# An antibody Fv against a bacterial ferredoxin

The target is a bacterial protein annotated as a ferredoxin. The site is a helical surface rich in glutamate and arginine, with a few small nonpolar side chains among them.

Target sequence: MSDHNMNECIDNCIKCAVVCVETVKHCLTKGGQHASPEHIGLLQTCADICTVSANAMLRGIEGHKVTCGACAEICRQCAEACERMGDDEAMRRCAEACRRCAESCAQMASM

Starting Fv, heavy and light chains: VH: QVQLVQSGPEVKKPGTSMKISCKASGFTFSKYVIQWVRQARGQRLEWIGWINAGSGETNYAQKFQERVTITRDMSTSTAYMELSSLRSEDTAVYYCAAREVKRYYLLYWGQGTLVTVSS VL: DIQMTQSPSSLSASVGDRVTITCRASQSIEHAVNWYQQKPGRAPKLLIYAADFLQSGVPSRFSGSGSGTDFTLTISSLQPEDFATYYCQQYDSTPWTFGQGTKLEIK

Modelled complex:
Amino acid sequence: MSDHNMNECIDNCIKCAVVCVETVKHCLTKGGQHASPEHIGLLQTCADICTVSANAMLRGIEGHKVTCGACAEICRQCAEACERMGDDEAMRRCAEACRRCAESCAQMASM
Amino acid sequence: QVQLVQSGPEVKKPGTSMKISCKASGFTFSKYVIQWVRQARGQRLEWIGWINAGSGETNYAQKFQERVTITRDMSTSTAYMELSSLRSEDTAVYYCAAREVKRYYLLYWGQGTLVTVSS
Amino acid sequence: DIQMTQSPSSLSASVGDRVTITCRASQSIEHAVNWYQQKPGRAPKLLIYAADFLQSGVPSRFSGSGSGTDFTLTISSLQPEDFATYYCQQYDSTPWTFGQGTKLEIK
């Protein structure tokens, strides 16, 4: 159970990091509200914390609970930001990746 | 714990109507969309339409728009699909399936209802 | 209507094989593709959504890839329980449409 759940969380974090990077490109191309420093900064921070969280879990350090907690919170904020930007496929995809990651990271942090 | 339970199989004559029920349990019905899909023997799945259980809004594939009515009853958490002017090519297994309003994948499926249209 | 064309229509493979099933959309649909598994006499089961998100509880040997018009479902190491017909399905526009299916048989 716990090894399977951790592997799933690692996969969610890696997926979320990739999607957030793709979404930065999308948002910068679209411009306007999508390309605000606040939104771009949040997407970039989400990608970074997801990478850190995945690596901490892969390394097997006890500190992964701290990084997963941070990842869960930032991913939730990122999902909410993407949902506010409208209902296009790129925003739905980013919000979904972030919410999946937030949920599994929250579970890992509470273990 | 989540279940979609459909009404039993039906045998119908051409030109008549059929109505299938889909009773939901284990989730907040009003937050879901109930969709209907059919599959003839050996054929691909074919989308019929959906109802937003909360709002009552419907959307039908153009192929079925003149013959299909999808409804729901909030008090029993049940969706219904009625197909009129039945033809032999309407013989199929009919499924209801559920998705959250903002998610575009069919997560929960009913067991299917075989409808046979024959003279 | 957006047509979804799967390849191959059927295949036989052995336990442990890597299996690849493809799906082509008649126009670009970004990532708006789901994959379902259906066993005889049973309702379809969601495996992959939005082209490459693995549904919770689905074994990690399943993966999806692609965007635009060309999409792939991969089973990295085939298991006996993977006997089924696999369908892609687009949700970019109504009517939602399914591929014709790929029947996977164990050799």
């Amino acid at each position: 159970m716990s090894d399977h759940n951790m592997n799933e969380c690692i996969d969610n974090c890696i997926k979320c990091a990739v999607v957030c990077v793709e979404t930065v490109k999308h948002c910068l191309t679209k411009g306007g509200q999508h390309a605000s420093p606040e939104h771009i900064g949040l997407l970039q921070t989400c990608a970074d914390i997801c990478t850190v969280s995945a690596n901490a879990m892969l390394r097997g350090i006890e500190g992964h609970k701290v990084t997963c907690g941070a990842c869960a919170e930032i991913c939730r904020q990122c999902a909410e930001a993407c949902e506010r930007m409208g209902d296009d496929e790129a925003m739905r995809r980013c919000a979904e990746a972030c919410r999946r990651c937030a949920e599994s990271c929250a579970q890992m942090a509470s273990m | 714990q989540v279940q979609l339970v459909q009404s039993g199989p039906e045998v119908k004559k051409p030109g008549t109507s059929m109505k299938i029920s889909c009773k939901a349990s284990g989730f907040t019905f009003s937050k879901y969309v109930i969709q209907w899909v059919r599959q003839a023997r050996g054929q691909r799945l074919e989308w019929i339409g959906w109802i937003n259980a909360g709002s009552g809004e419907t959307n039908y594939a153009q192929k079925f728009q003149e013959r299909v009515t999808i409804t729901r009853d909030m008090s029993t958490s049940t969706a219904y699909m009625e197909l009129s002017s039945l033809r032999s090519e309407d013989t199929a297994v009919y499924y209801c399936a559920a998705r959250e309003v903002k998610r575009y994948y069919l997560l929960y499926w009913g067991q299917g209802t075989l409808v046979t249209v024959s003279s | 209507d957006i047509q979804m064309t799967q390849s191959p229509s059927s295949l036989s493979a052995s336990v442990g094989d890597r299996v690849t099933i493809t799906c082509r959309a008649s126009q670009s649909i970004e990532h708006a593709v789901n994959w379902y598994q259906q066993k005889p006499g049973r309702a379809p089961k969601l495996l992959i959504y939005a082209a490459d998100f693995l549904q919770s509880g689905v074994p990690s040997r399943f993966s999806g890839s692609g965007s635009g018009t060309d999409f792939t479902l991969t089973i990295s190491s085939l298991q006996p329980e993977d006997f089924a017909t696999y369908y892609c399905q687009q949700y970019d526009s109504t009517p939602w449409t399914f591929g014709q299916g790929t029947k996977l048989e164990i050799k």

Every structure and every change in binding described here is predicted, not measured. Numbering runs sequentially along each chain and follows no antibody scheme. Each variant is built on the parent, meaning the best design so far.

At the start, light CDR-L2 lies against target Lys15, Arg93, Glu96, Ala97 and Arg100. Light CDR-L3 reaches target Glu89, while heavy CDR-H3 meets target Arg92 and Glu96.

## Light D92I

Predicted affinity improves over the starting design with light D92I. Asp92, in CDR-L3, has no steady target contact, whereas isoleucine packs against target Glu89. Removing a negative charge near a glutamate and adding packing surface may both help. This variant becomes the parent.

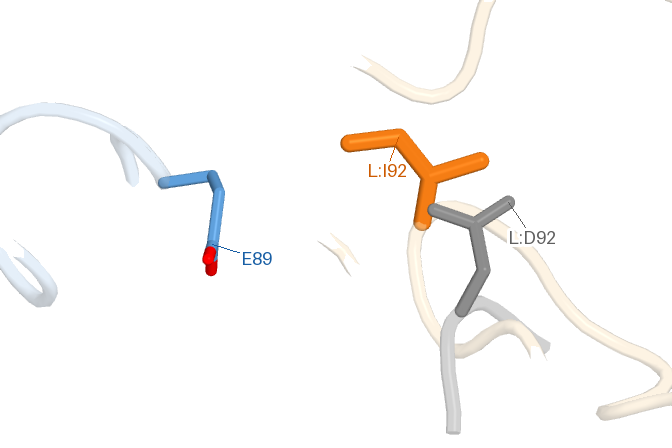
Light D92I beside target Glu89, with the old side chain gray, the new one orange and the target blue. Throughout, dashed lines are the polar contacts of just the one model drawn; the description keeps to bonds found in a majority of the models.

## Light F53Y/I92L

Computed against the parent, light F53Y/I92L is negative for binding. Phe53, in CDR-L2, rests on target Lys15, Arg93, Glu96, Ala97 and Arg100; tyrosine loses the packing on both arginines. The backbone hydrogen bond from light Ala50 to target Arg93 also goes, although heavy CDR-H3 gains contacts. Light Leu92 still meets target Glu89, so the added hydroxyl is the likelier cause, but neither substitution is tested alone. Both are dropped.

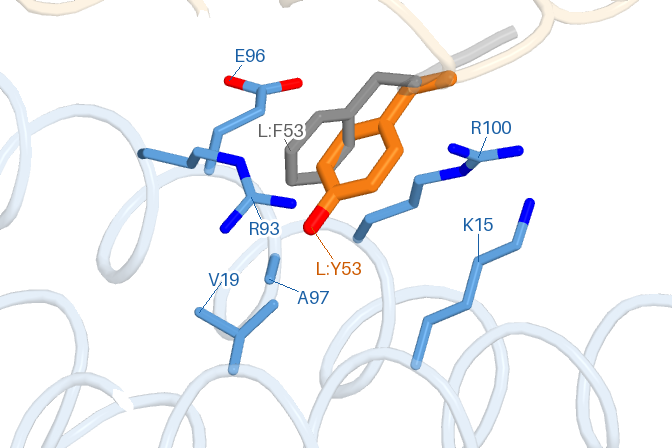
Light F53Y among target Lys15, Val19, Arg93, Glu96, Ala97 and Arg100.

## Heavy I34M/Y105K

Placed in the parent, heavy I34M/Y105K seems inconsequential for predicted binding. Position 34, in CDR-H1, makes no steady target contact with either side chain. In CDR-H3, Tyr105 only grazes target Glu96, while lysine forms a salt bridge with it. Heavy Arg103 also gains a bridge to target Glu103. The contacts do not explain the lack of benefit, and the parent stays.

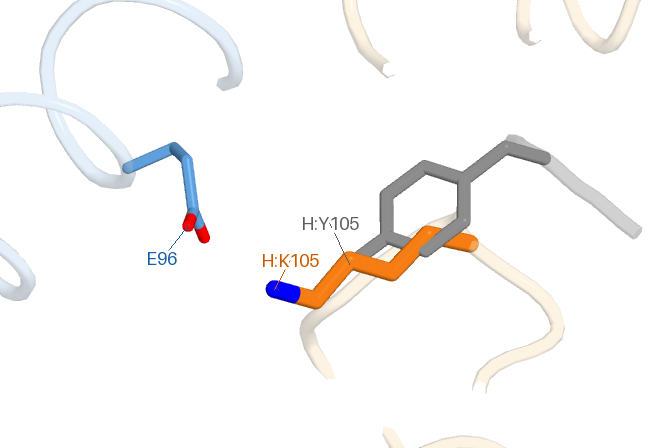
Heavy Y105K beside target Glu96.

## Light D52F

Modelled affinity diminishes versus the parent with light D52F. Asp52, in CDR-L2, forms salt bridges with target Lys15 and Arg93. Phenylalanine packs against both and target Val19, with a backbone hydrogen bond to Lys15, but light Phe53 loses its hold on that lysine. The new packing apparently cannot replace the charge pairing, so Asp52 stays.

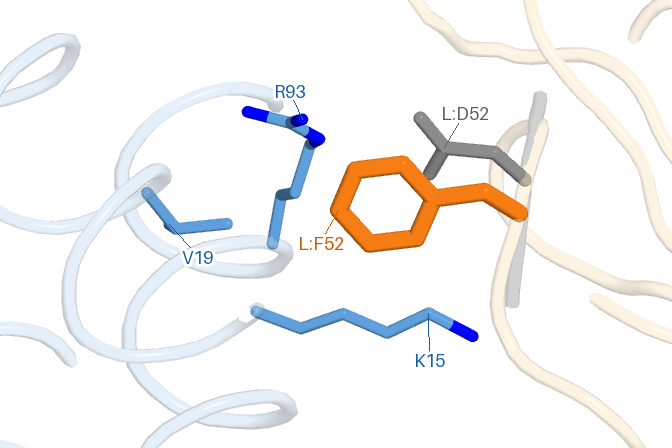
Light D52F with target Lys15, Val19 and Arg93.

## Light A32S

The computed outcome for light A32S is negative relative to the parent. Ala32, in CDR-L1, sits against target Glu89. Serine hardly reaches it, and light Ile92 loses its Glu89 contact too. A methyl group probably fits this spot better than a hydroxyl that needs a hydrogen-bond partner. Alanine is kept.

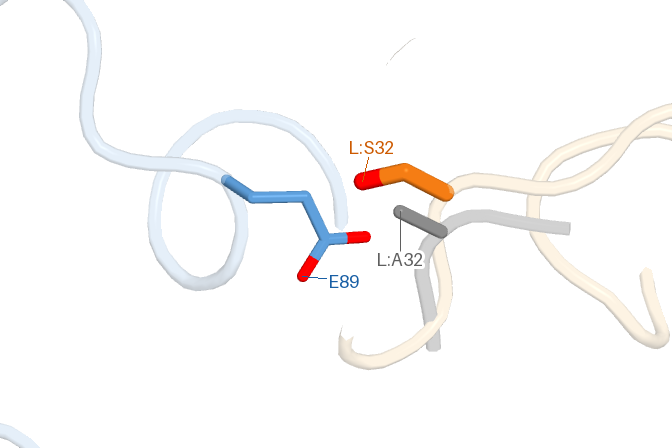
Light A32S beside target Glu89.

## Light L54M

Light L54M appears to make little difference to the parent's predicted binding. This CDR-L2 residue hydrogen-bonds to target Arg100 through its backbone, which methionine supplies just as leucine does. The parent is unchanged.

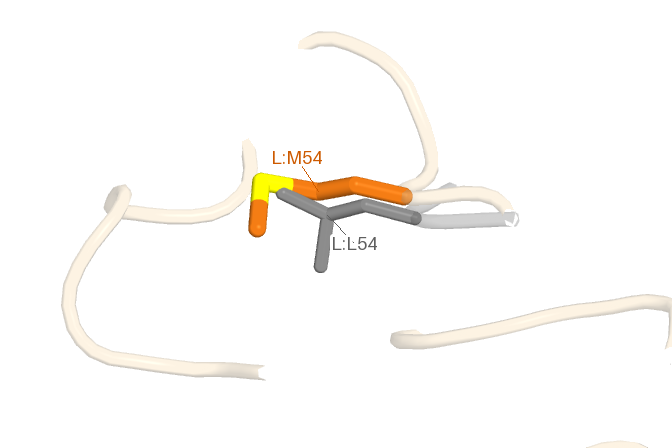
Light L54M, with no target residue near enough to be drawn.

## Light F53D

Predicted affinity falls far below the parent's with light F53D. The complex has no reliable modelled arrangement, so new contacts cannot be assigned. Aspartate presumably fails to replace the broad packing of the phenylalanine ring, and it would put a negative charge near target Glu96. Light Phe53 stays.

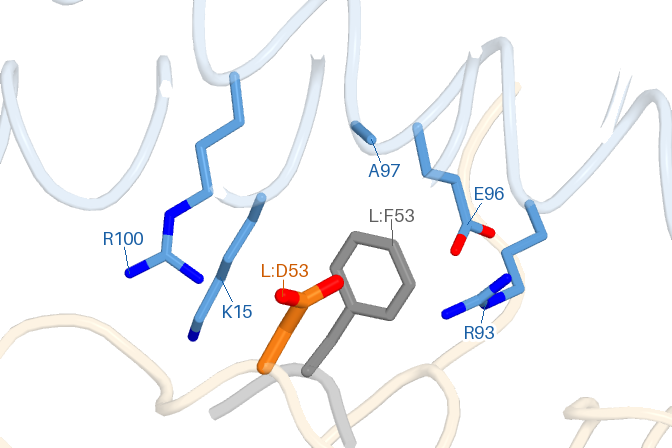
Light F53D with target Lys15, Arg93, Glu96, Ala97 and Arg100.

## Light D52E/Y91H

Computed against the parent, light D52E/Y91H is strongly negative for binding. The longer Glu52 keeps the salt bridge to target Arg93 but loses the one to Lys15. In CDR-L3, Tyr91 hydrogen-bonds to and packs against target Glu89, whereas histidine merely brushes target Arg92. Light Ala50 and Phe53 also lose contacts with target Arg93, and packing gained elsewhere does not appear to compensate. Either substitution could be responsible, and neither is kept.

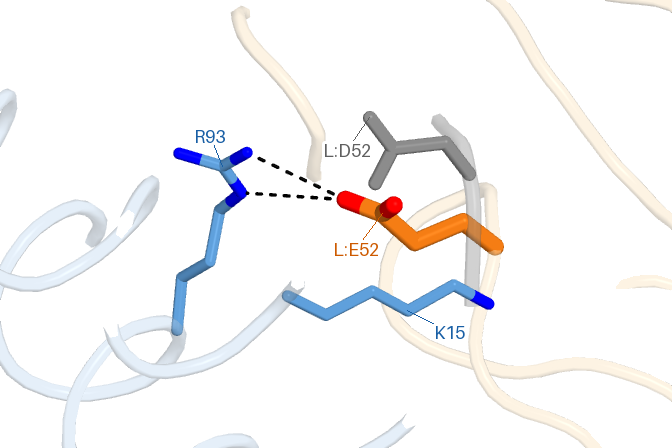
Light D52E with target Lys15 and Arg93.

## Heavy R103H/light L54R

In the model, heavy R103H/light L54R seems neutral for the parent's binding. Heavy Arg103 gives up its salt bridge to target Glu96, leaving histidine with a glancing contact, and heavy Lys102 comes near the like-charged target Arg99. Light Arg54 preserves the backbone bond to target Arg100. The lost bridge may be dispensable, or the substitutions may offset each other. Neither is carried forward.

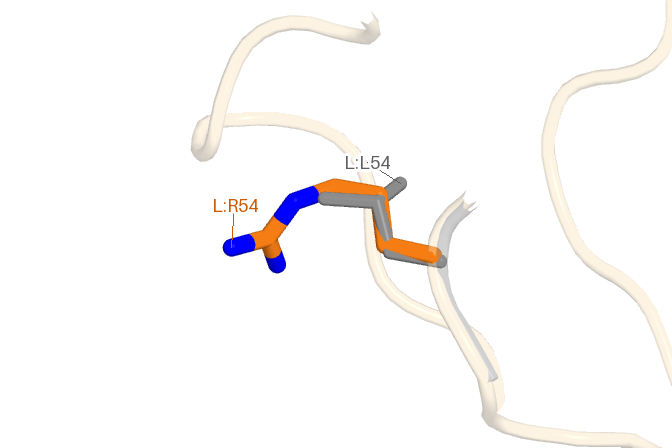
Light L54R, with no target residue close enough to be shown.

## Heavy K102R

The parent's predicted affinity is retained with heavy K102R. Lys102, in CDR-H3, skims target Arg92, while arginine forms a salt bridge with target Glu83. Heavy Tyr104 also gains a hydrogen bond to target Asp87. Such polar contacts may only repay the cost of shedding water. Lysine stays.

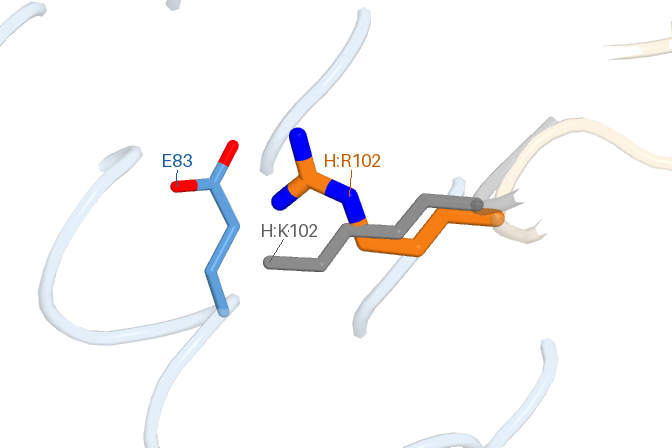
Heavy K102R beside target Glu83.

## Light L54P

The computed outcome for light L54P is flat against the parent. Even proline preserves the backbone hydrogen bond to target Arg100. Together with methionine and arginine, it suggests that the side chain matters little here. Leucine remains.

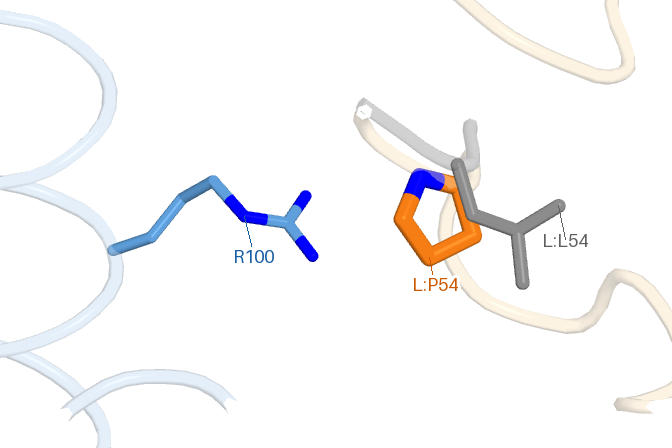
Light L54P beside target Arg100.

## Heavy I34M/light Y49S

Placed in the parent, heavy I34M/light Y49S appears favorable to predicted binding. Light Tyr49, a framework residue, hydrogen-bonds to target Glu96 and Arg100 and lies against Glu96. Serine has no steady target contact, nor does heavy Met34, and light Ile92 loses its packing on target Glu89. Meanwhile, heavy Lys102 gains packing and a salt bridge with target Glu83, and heavy Arg103 settles against target Glu96.

Removing the bulky ring may give CDR-H3 room to fit better, though neither substitution is isolated. The pair is carried forward in the new parent.

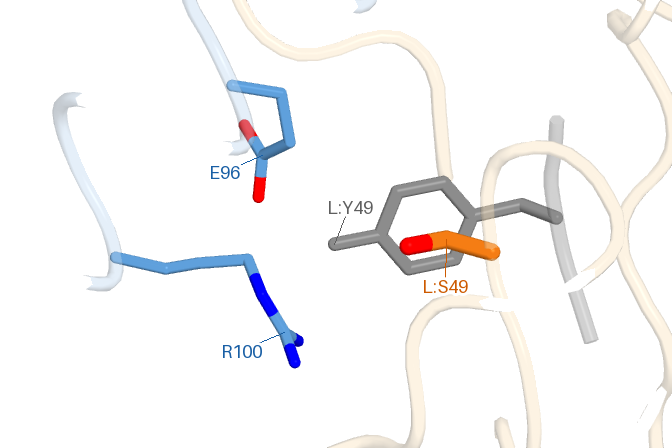
Light Y49S with target Glu96 and Arg100.

## Heavy Y105K

Expected affinity improves over the new parent with heavy Y105K. Here Tyr105 packs against target Glu96 and hydrogen-bonds to it. Lysine keeps the packing and makes a salt bridge. The gain comes even though heavy Lys102 loses its bridge to target Glu83, heavy Arg103 loses its Glu96 packing, and heavy Glu100 approaches the like-charged target Glu103.

Heavy I34M/Y105K makes no difference while light Tyr49 is present, so the lysine probably pays off only once that tyrosine stops occupying target Glu96. This variant becomes the parent.

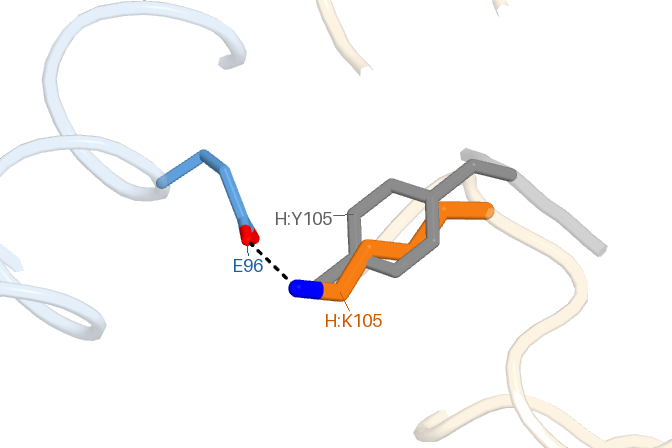
Heavy Y105K next to target Glu96.

## Light D52F in the current parent

Computed against this parent, light D52F is strongly negative for binding. Without the aspartate that bridges target Lys15 and Arg93, no dependable binding arrangement emerges. The penalty is larger than before, perhaps because the interface leans more on those bridges once light Tyr49 is gone. Light Asp52 stays.

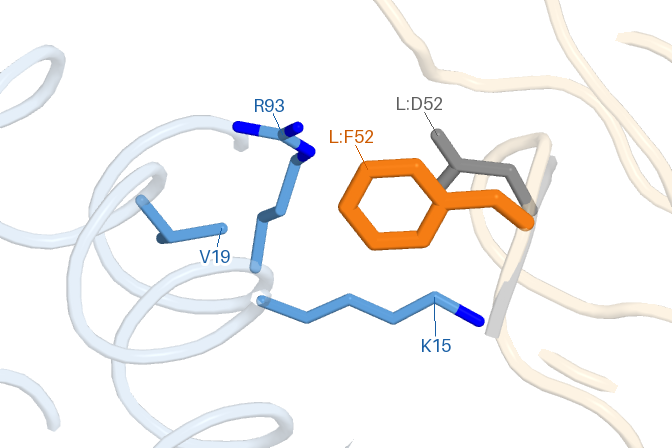
Light D52F among target Lys15, Val19 and Arg93.

## Heavy Y104F

Heavy Y104F seems inconsequential for modelled binding in the parent. Either ring at this CDR-H3 position lies against target Arg92, suggesting that the hydroxyl adds little. Tyrosine is kept.

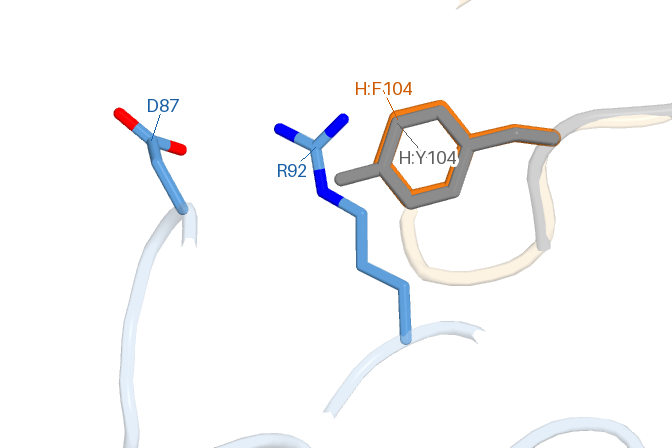
Heavy Y104F with target Asp87 and Arg92.

## Heavy I34M/Y105K with light Y49S/D92I

The best design carries these four substitutions. It is predicted to bind far better than the start, and its interface is modelled with confidence.

Final sequence: VH: QVQLVQSGPEVKKPGTSMKISCKASGFTFSKYVMQWVRQARGQRLEWIGWINAGSGETNYAQKFQERVTITRDMSTSTAYMELSSLRSEDTAVYYCAAREVKRYKLLYWGQGTLVTVSS VL: DIQMTQSPSSLSASVGDRVTITCRASQSIEHAVNWYQQKPGRAPKLLISAADFLQSGVPSRFSGSGSGTDFTLTISSLQPEDFATYYCQQYISTPWTFGQGTKLEIK

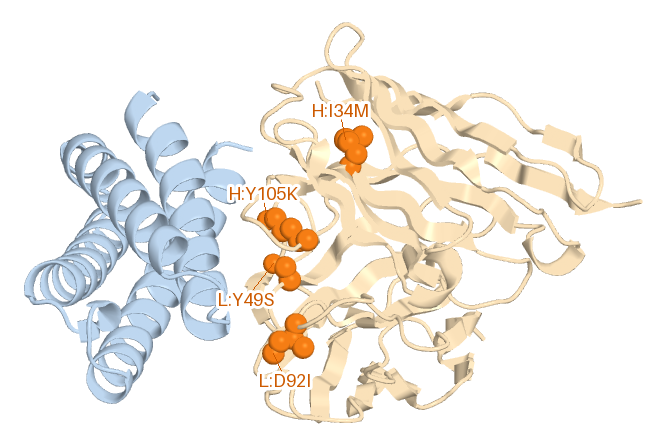
The final complex, with the target pale blue, the binder pale orange and the substituted side chains as orange spheres.

## What this target wants

The predictions favor a CDR-L2 anchor: aspartate at light 52 to pair with target Lys15 and Arg93, and phenylalanine at light 53 to cover the surface around target Ala97. Near target Glu89, they favor alanine at light 32 and isoleucine over aspartate at light 92, although that isoleucine's contact does not persist in the final model. Light Tyr91 supplies a hydrogen bond there and looks worth keeping.

At target Glu96, the preferred combination is lysine at heavy 105 with a small serine at light 49, tested alongside heavy Met34. Light 54 tolerates varied side chains, and heavy 102 and 104 accept conservative substitutions.

The predictions argue against trading the charge at light 52 for aromatic bulk, putting an acid at light 53, or adding a hydroxyl at light 32. An extra salt bridge alone does not reliably improve predicted binding on this charged surface; its value appears to depend on the neighboring side chains.